Computational notes on a minibinder against a glutathione S-transferase family protein

The binder covers a patch of the target built from helices and the loops between them. Greasy side chains lie at its middle, while lysines, arginines and a few acidic residues lie around them. The target is a glutathione S-transferase family protein from Alphaproteobacteria, possibly one domain of a longer chain, and the binder is a 77-residue minibinder. Structures and outcomes alike were computed, not measured: each change in binding reflects how a structure prediction model scored that variant's interface.

Target sequence: MIKLYGVPQSRAMRCLWMVGETGQPYEMIPVAIDNGKIADAELLRVNPNNKMPALVDGDVRVFESMAINIYLAEKYAPAMKAASPAEAGTIAQWTLWVATEVEQAVMDWATHAVLRPADQRDATIAATAKAKIDRALGILDSALKGRDWLVGSRFTVADVNVASVCYRLLVYPDLAKFPNVKRWFDACWARPAAQHARKLREG

Starting binder sequence: SEDEEQNLIDAALAKGIDYVQEKHKDDGKDLYAGNFDEEQIRQAVEMALEVAKQEGVELTPDEMERELRRFMAILSN

The two are predicted to dock like this:
């Protein structure tokens, strides 16, 4: 039985999407929060970083949302896992790339371009974040030219990992300036499993 | 197009959030967009409706509230 530690209003949504793609039964284990902070002894035993999401599947314990997704593809979604060492390398490439080149910029943009009151925004951080997002979207747009998906000729865990980290870009004003990304991103989020994960997170 | 209309709605929502944050800036409490109370949501919706209407996009109050809540849910943790 797949146990997913987390709440939908967190990075655990990335894994809600992926487990939905597998069609496997699962249990979501809510993480206890005290005074706005994670306070859950069971989570700590699975993830020593004290962060969600984390996965338990029998004797298997995995943390890091995108590593959980790769595990789920390998075990439960044969059409979505690497079909070769070359594909395994490319899936790892996009997964690491989005974590290191994109994720923080998306968070900085959301915080400093939208969420904070204007007098508490750092304009340099917002502008830097936007530039990093646009550069990353340009790289992704070129990679998607003439392609429906990131790896091979089918939807894989790389698409889930990259699209789910980019979740907040659903409301990014300049997304349509990258037409191959826009086409791909819309196709990813239109999937029934993605729609279900968004419903759980957004209400 | 649907994308252009959604961009106008999102821009209107951002202005509604800015309006509420400016209106309450002196309350001695940081008003992060993800922690609006129900009155603040209503004020943001009213401003967003007015802004969107100026751009030729008309939603009901209930539709704009749904858009605001999804916009905020997407952006906040």
């Amino acid at each position: 039985m797949i146990k997913l530690y987390g709440v939908p209003q967190s990075r655990a949504m990335r894994c809600l999407w992926m487990v939905g793609e597998t069609g496997q039964p699962y249990e979501m284990i809510p993480v206890a929060i005290d005074n706005g902070k994670i306070a859950d002894a069971e989570l700590l035993r699975v993830n020593p970083n004290n962060k969600m999401p984390a996965l338990v599947d029998g004797d298997v314990r995995v943390f890091e949302s995108m590593a959980i997704n790769i595990y789920l593809a390998e075990k439960y979604a044969p059409a979505m896992k690497a079909a070769s060492p070359a594909e395994a390398g490319t899936i790892a490439q996009w997964t690491l790339w989005v974590a290191t080149e994109v994720e923080q910029a998306v968070m900085d943009w959301a915080t400093h371009a939208v969420l904070r009151p204007a007098d508490q925004r750092d304009a340099t951080i917002a502008a830097t974040a936007k530039a990093k997002i646009d550069r990353a979207l340009g790289i992704l747009d070129s990679a998607l030219k003439g392609r429906d998906w990131l790896v091979g000729s089918r939807f894989t865990v790389a698409d889930v990992n990259v699209a789910s980290v980019c979740y907040r870009l659903l409301v990014y004003p300049d997304l349509a300036k990258f037409p191959n990304v826009k086409r791909w991103f819309d196709a990813c989020w239109a999937r029934p499993a993605a729609q279900h994960a968004r419903k759980l997170r957004e209400g | 197009s649907e994308d252009e209309e959604q961009n106008l709605i999102d821009a209107a929502l951002a202005k509604g959030i800015d309006y509420v944050q400016e209106k309450h800036k002196d309350d001695g409490k940081d008003l992060y967009a993800g922690n609006f109370d129900e009155e603040q949501i209503r004020q943001a919706v009213e401003m967003a409706l007015e802004v969107a209407k100026q751009e030729g996009v008309e939603l009901t109050p209930d539709e704009m509230e749904r858009e605001l809540r999804r916009f905020m849910a997407i952006l906040s943790n």

In the starting model, the binder's third helix and the tail after it lay against the target's greasy centre. Binder Phe71 touched target Val114 and Val171. Binder Ile74 covered Tyr167, Arg168, Leu170 and Val171, and binder Leu75 reached Trp109, Val114, Leu115 and Val171. On the first helix, binder Asp3 and Asp18 formed salt bridges with target Lys182 and Arg121, and the side chain of binder Gln21 hydrogen-bonded to the backbone of target Leu115. A binder loop, residues 30 to 33, ran along target Leu115 to Gln120.

The first candidate carried N77G, at the binder's last residue. Interface score for N77G against the target: likely better than that of the starting design, so it became the incumbent. The Asn77 side chain had hydrogen-bonded to target Arg168; with Gly77, the binder's backbone made that bond instead. The backbone of binder Ile74 also gained a bond to target Arg201, while binder Asp30 lost one to Gln120. Glycine's small size and flexibility may have let the tail settle closer.

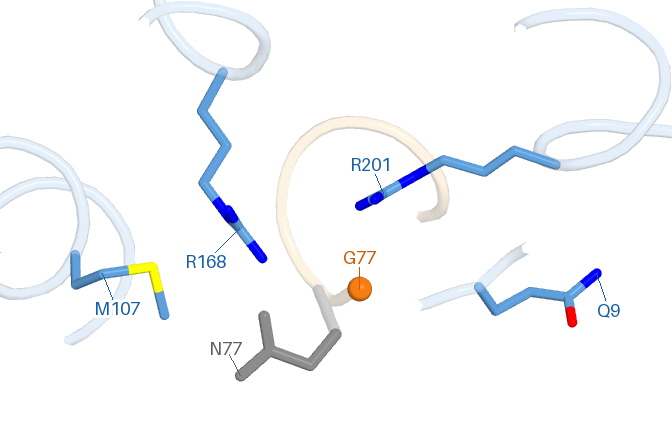
Close-up of N77G, with the old side chain in gray, the new residue in orange and target residues including Arg168 and Arg201 in blue. Throughout, dashed lines are the polar contacts of just the one model drawn; only those that persist from model to model count as bonds in the text.

The next candidate carried F71R, on the third helix. For F71R, the model expected binding to fall, and by a large margin, so the incumbent stayed. Phe71 had rested on target Val114 and Val171, and Arg71 made only slight contact with either. Binder Gln21 also lost its hydrogen bond to Leu115 and its contact with Pro117. The likely reason is that a charged side chain is a poor partner for two valines.

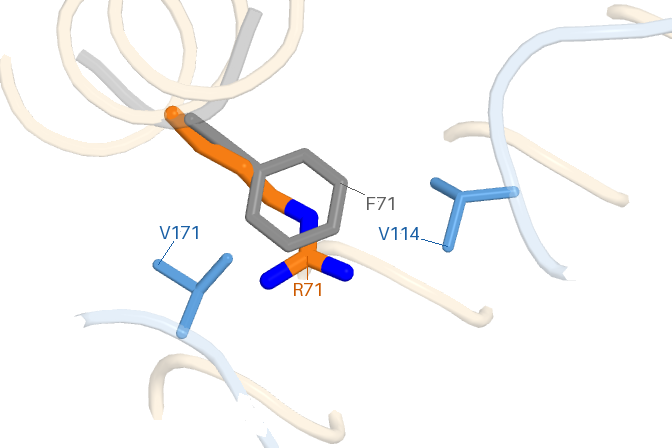
Close-up of F71R beside target Val114 and Val171.

L75Q came next, also on the third helix. Swap in L75Q and the binder was predicted to end up a much weaker binder; the incumbent stayed. Leu75 had filled a greasy site formed by target Trp109, Val114, Leu115 and Val171, and its backbone had bonded to Arg168. For the Gln75 variant, the model could not settle on a placement against the target. A polar amide probably suits that greasy site badly.

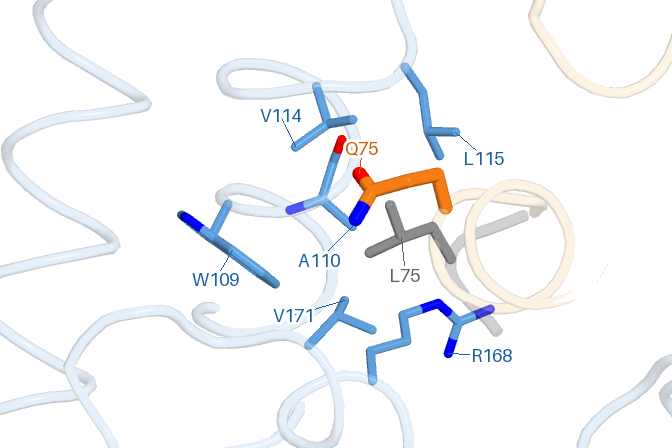
Close-up of L75Q, laid onto the earlier design's pose, with target Trp109, Val114, Leu115 and Val171 among the residues drawn.

A triple candidate, A33V+I74V+L75T, changed one loop residue and two neighbours on the third helix. Per the model, binding moved sharply downward relative to the incumbent, which was kept. Val33 held the contacts Ala33 had made with target Leu115. Val74 lost Leu170 and the backbone bond to Arg201, and Thr75 lost Trp109 and Val171. Smaller side chains probably left the greasy centre less well filled, but the trial cannot divide the blame among the three mutations.

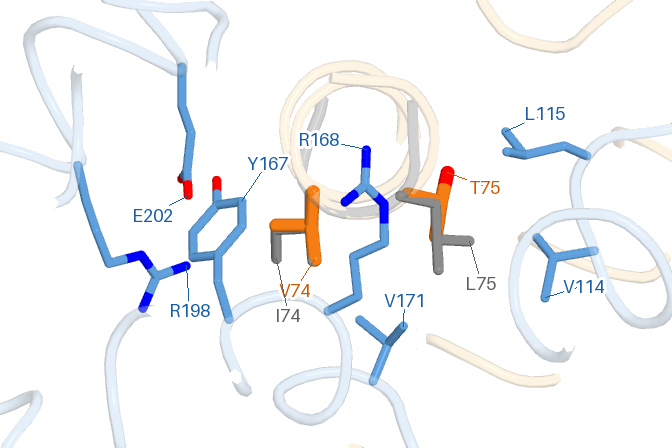
Close-up of I74V and L75T, with target Val114, Leu115, Tyr167, Arg168 and Val171 among the residues drawn.

Q21W was tried on the first helix. For the binder in complex with the target, Q21W was predicted to be an affinity-reducing change, and the incumbent stayed. The Gln21 side chain had hydrogen-bonded to the backbone of target Leu115 while touching Pro117. Trp21 kept the proline contact but not the bond, and binder Ala33 lost both its backbone bond to Leu115 and its contact there. Tryptophan's bulk may have pushed the neighbouring loop away.

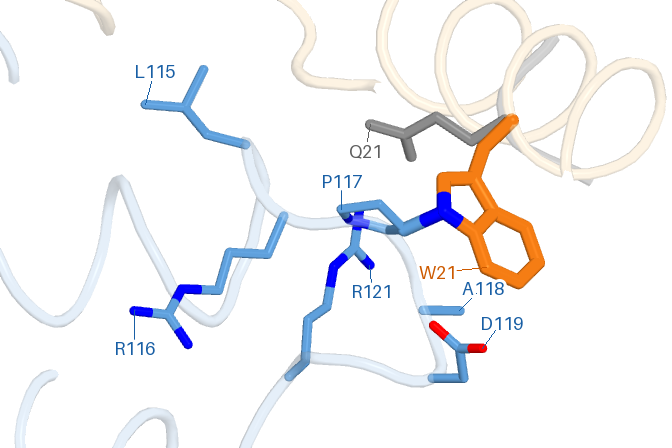
Close-up of Q21W, with target Leu115, Arg116, Pro117 and Arg121 among the residues drawn.

The same position was then changed with Q21R. Interface score for Q21R against the target: likely worse than that of the incumbent, which stayed in place. Arg21 still touched Pro117 and hydrogen-bonded to the backbone of target Leu115 and Arg116, one residue more than Gln21 had reached. It also came near Arg121, however, and binder Ala33 again lost its bond and contact with Leu115. Repulsion between the two arginines is a plausible cost.

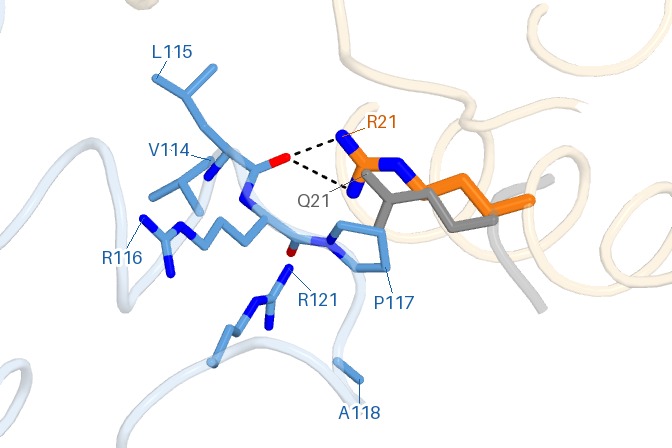
Close-up of Q21R, with target Leu115, Arg116, Pro117 and Arg121 among the residues drawn.

Y32D fell in the binder loop facing target Leu115 and Arg116. For Y32D, the model expected binding to hold, about level with the incumbent, and the mutation was not carried forward. Asp32 still touched both residues that Tyr32 had touched, though binder Ala33 lost its contact with Leu115. The negative charge near Arg116 may have made up for the lost aromatic ring.

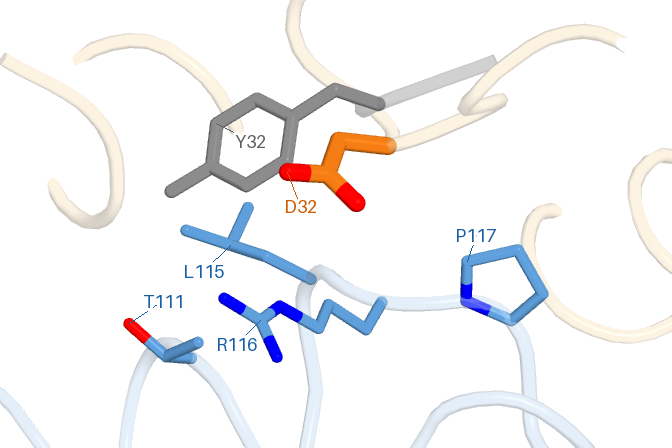
Close-up of Y32D, with target Leu115, Arg116 and Pro117 among the residues drawn.

Another triple, D30S+I74V+S76D, touched the loop, the third helix and the tail. Swap in D30S+I74V+S76D and the binder was predicted to end up a weaker binder than the incumbent, which was retained. Ser30 gained contacts with target Pro117 and Gln120 and hydrogen bonds to Asp119 and Gln120, where Asp30 had made little contact. Asp76 stayed against Leu115, as Ser76 had. Val74 kept its backbone bond to Arg201 but no longer reached Leu170. That smaller side chain may have cost more than the loop gained, though the mutations were not separated.

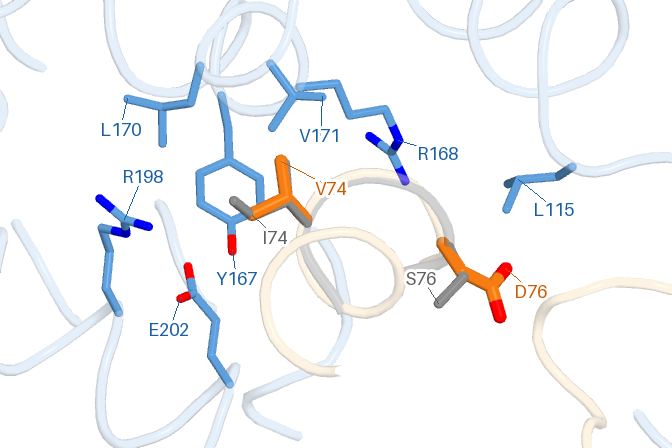
Close-up of I74V and S76D, with target Leu115, Tyr167, Arg168, Leu170 and Val171 among the residues drawn.

I74L tested position 74 alone. Per the model, binding after I74L, relative to the incumbent, moved downward, and the mutation was dropped. Leu74 kept every contact Ile74 had made, with target Tyr167, Arg168, Leu170 and Val171, as well as the backbone bond to Arg201. Nearby binder residues even gained contacts with Arg168. The contact list therefore does not explain the loss; leucine is the same size but branches differently, so shape may matter here.

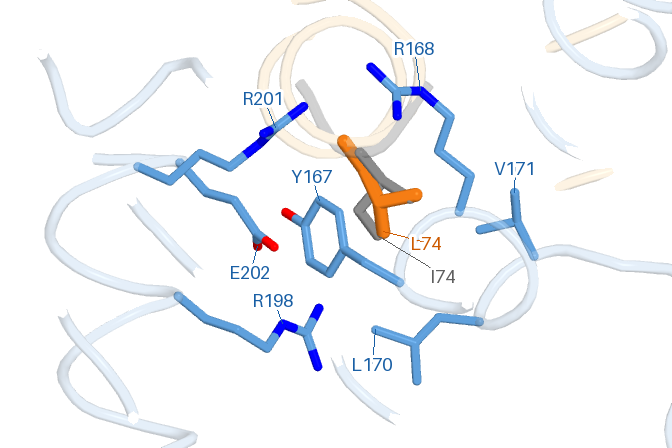
Close-up of I74L, with target Tyr167, Arg168, Leu170, Val171 and Arg201 among the residues drawn.

L75Y returned to the binder residue facing target Trp109. For the binder in complex with the target, L75Y was predicted to be a strongly affinity-reducing change, and the incumbent stayed. Leu75 had touched Trp109, Val114, Leu115 and Val171; with Tyr75, the model again found no placement it could trust. Tyrosine is larger than leucine and carries a hydroxyl, so it probably does not fit the space.

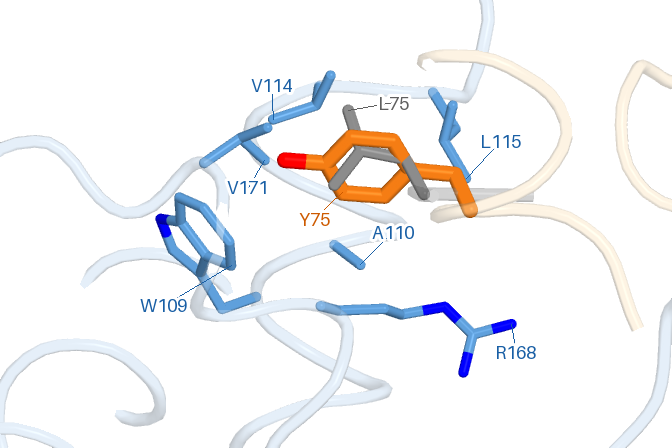
Close-up of L75Y, with target Trp109, Val114, Leu115 and Val171 among the residues drawn.

D10K lay on the first helix, near target Val171. Interface score for D10K against the target: likely worse than that of the incumbent, which was kept. Asp10 had only grazed Val171, whereas Lys10 rested on it and hydrogen-bonded to the backbone of Leu170. On contacts alone this looks like a gain, so the contacts do not explain the result.

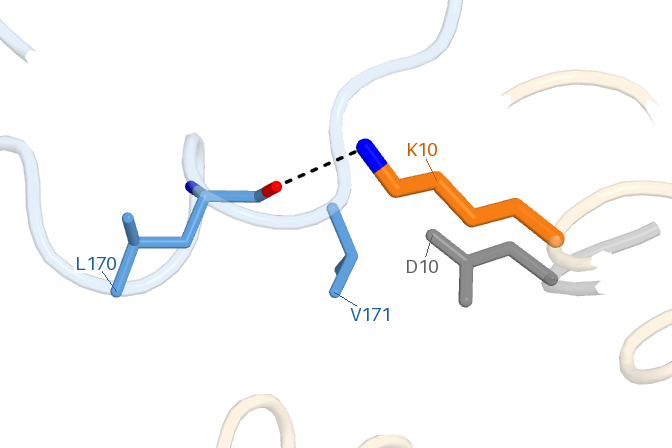
Close-up of D10K beside target Leu170 and Val171.

I17G was also on the first helix. For I17G, the model expected binding to fall far below the incumbent, which stayed. Ile17 had made only a marginal contact with target Val114, too little to account for so large a drop, and no trustworthy placement emerged for the Gly17 variant. Glycine tends to loosen helices, so the damage may have been to the binder's own fold.

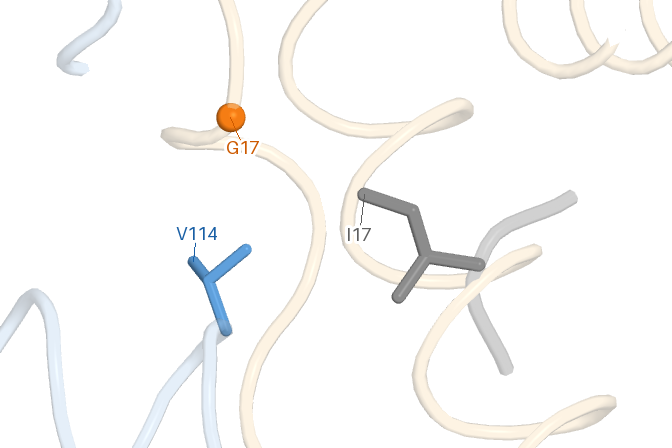
Close-up of I17G, laid onto the earlier design's pose, beside target Val114.

L31N changed a loop residue near target Pro117. Swap in L31N and the binder was predicted to end up a stronger binder, so the candidate became the new incumbent, now carrying N77G and L31N. Leu31 had scarcely met Pro117, while Asn31 rested against it. That closer contact is the only recorded change and may be part of the reason.

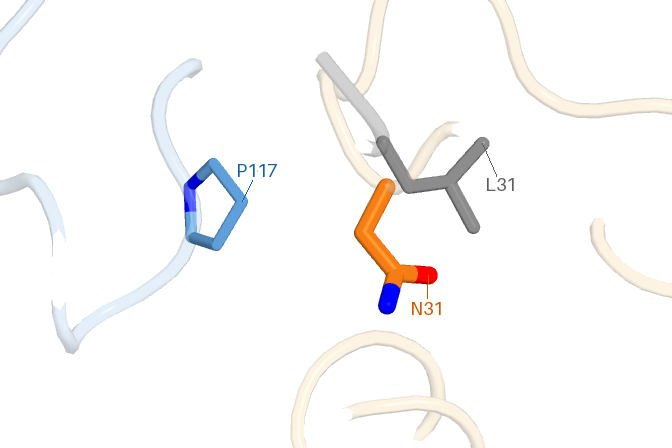
Close-up of L31N beside target Pro117.

The triple D10N+Q43E+A44V combined one first-helix mutation with two on the second helix. Per the model, binding after D10N+Q43E+A44V, relative to the incumbent, moved upward, and all three mutations were carried forward. Asn10 touched target Val171 just as Asp10 had. Neither position 43 nor 44 met the target steadily before or after, and binder Arg70 now sat near target Arg198, a like charge. The contacts do not explain the gain, and no single mutation can be credited.

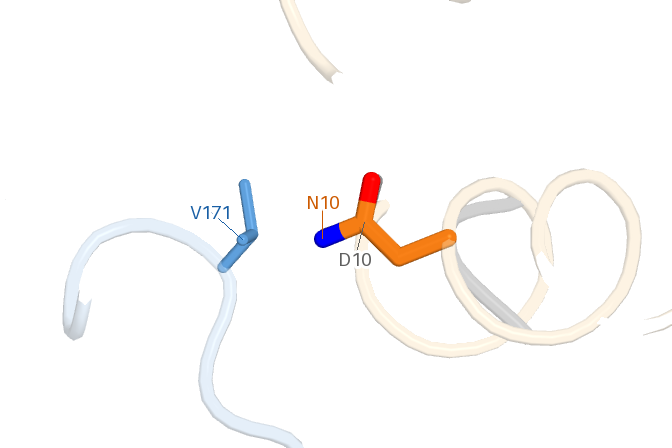
Close-up of D10N beside target Val171.

Q21W+A73T+L75A was built on that new incumbent. For the binder in complex with the target, it was predicted to be a strongly affinity-reducing combination, and the incumbent stayed. Trp21 touched Leu115, Arg116 and Pro117 but lost the hydrogen bonds Gln21 had made to the Leu115 backbone and to Arg121. Thr73 lost the backbone bond to Arg201, and Ala75 no longer reached Trp109, Val114 or Val171. The small alanine probably left the greasy site underfilled, though the three effects cannot be separated.

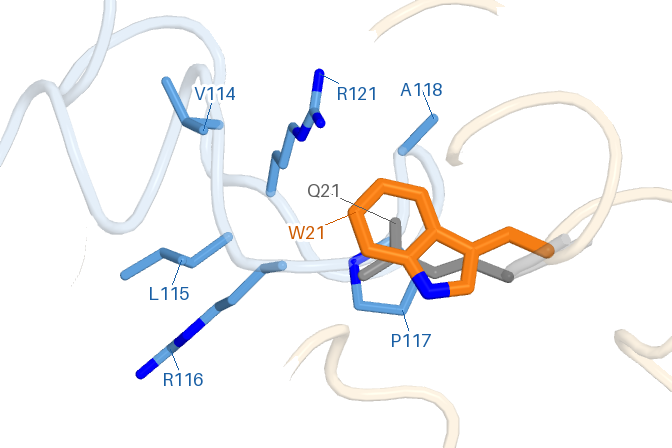
Close-up of Q21W, with target Leu115, Arg116, Pro117 and Arg121 among the residues drawn.

I74F placed an aromatic ring at position 74. Interface score for I74F against the target: likely far worse than that of the incumbent, which was kept. Ile74 had touched Tyr167, Arg168, Leu170 and Val171 and bonded through its backbone to Arg201; with Phe74, the model reached no dependable placement. The larger, flat ring probably does not fit where isoleucine did.

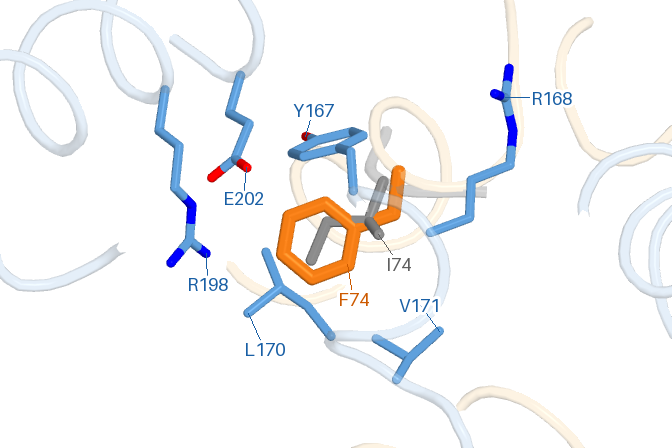
Close-up of I74F, with target Tyr167, Arg168, Leu170 and Val171 among the residues drawn.

The last incumbent was therefore the best design overall, carrying D10N, L31N, Q43E, A44V and N77G. It was predicted to bind far better than the starting design, in a confidently modelled interface.

Final binder sequence: SEDEEQNLINAALAKGIDYVQEKHKDDGKDNYAGNFDEEQIREVVEMALEVAKQEGVELTPDEMERELRRFMAILSG

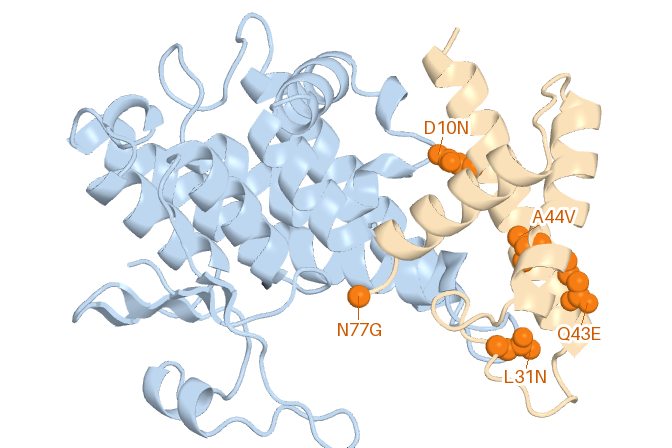
The whole final complex, with the target in pale blue, the binder in pale orange and the side chains that differ from the start as orange spheres.

What the predictions favor is a greasy third helix held in place by polar contacts around it. Binder position 75 should stay leucine: glutamine and tyrosine each failed badly alone, and threonine and alanine appeared only in combinations that did. Position 74 favors isoleucine: leucine was worse and phenylalanine far worse, while valine was tried only in losing combinations. Phe71 belongs against target Val114 and Val171, where arginine was a poor replacement.

On the first helix, glutamine is favored at position 21, since both tryptophan and arginine lowered predicted binding. Lysine is best avoided at position 10; asparagine there came only within a favorable trio, so its own share is unknown. Glycine is best avoided at position 17, even though that residue hardly meets the target. The salt bridges from Asp3 and Asp18 were never tested by mutation, but their charges suit target Lys182 and Arg121.

At the edges, the predictions favor asparagine at position 31 and glycine at 77, while position 32 accepted either tyrosine or aspartate. The broader lesson is that added contacts did not guarantee a gain: D10K and Q21R both made new hydrogen bonds and were still predicted to bind less well.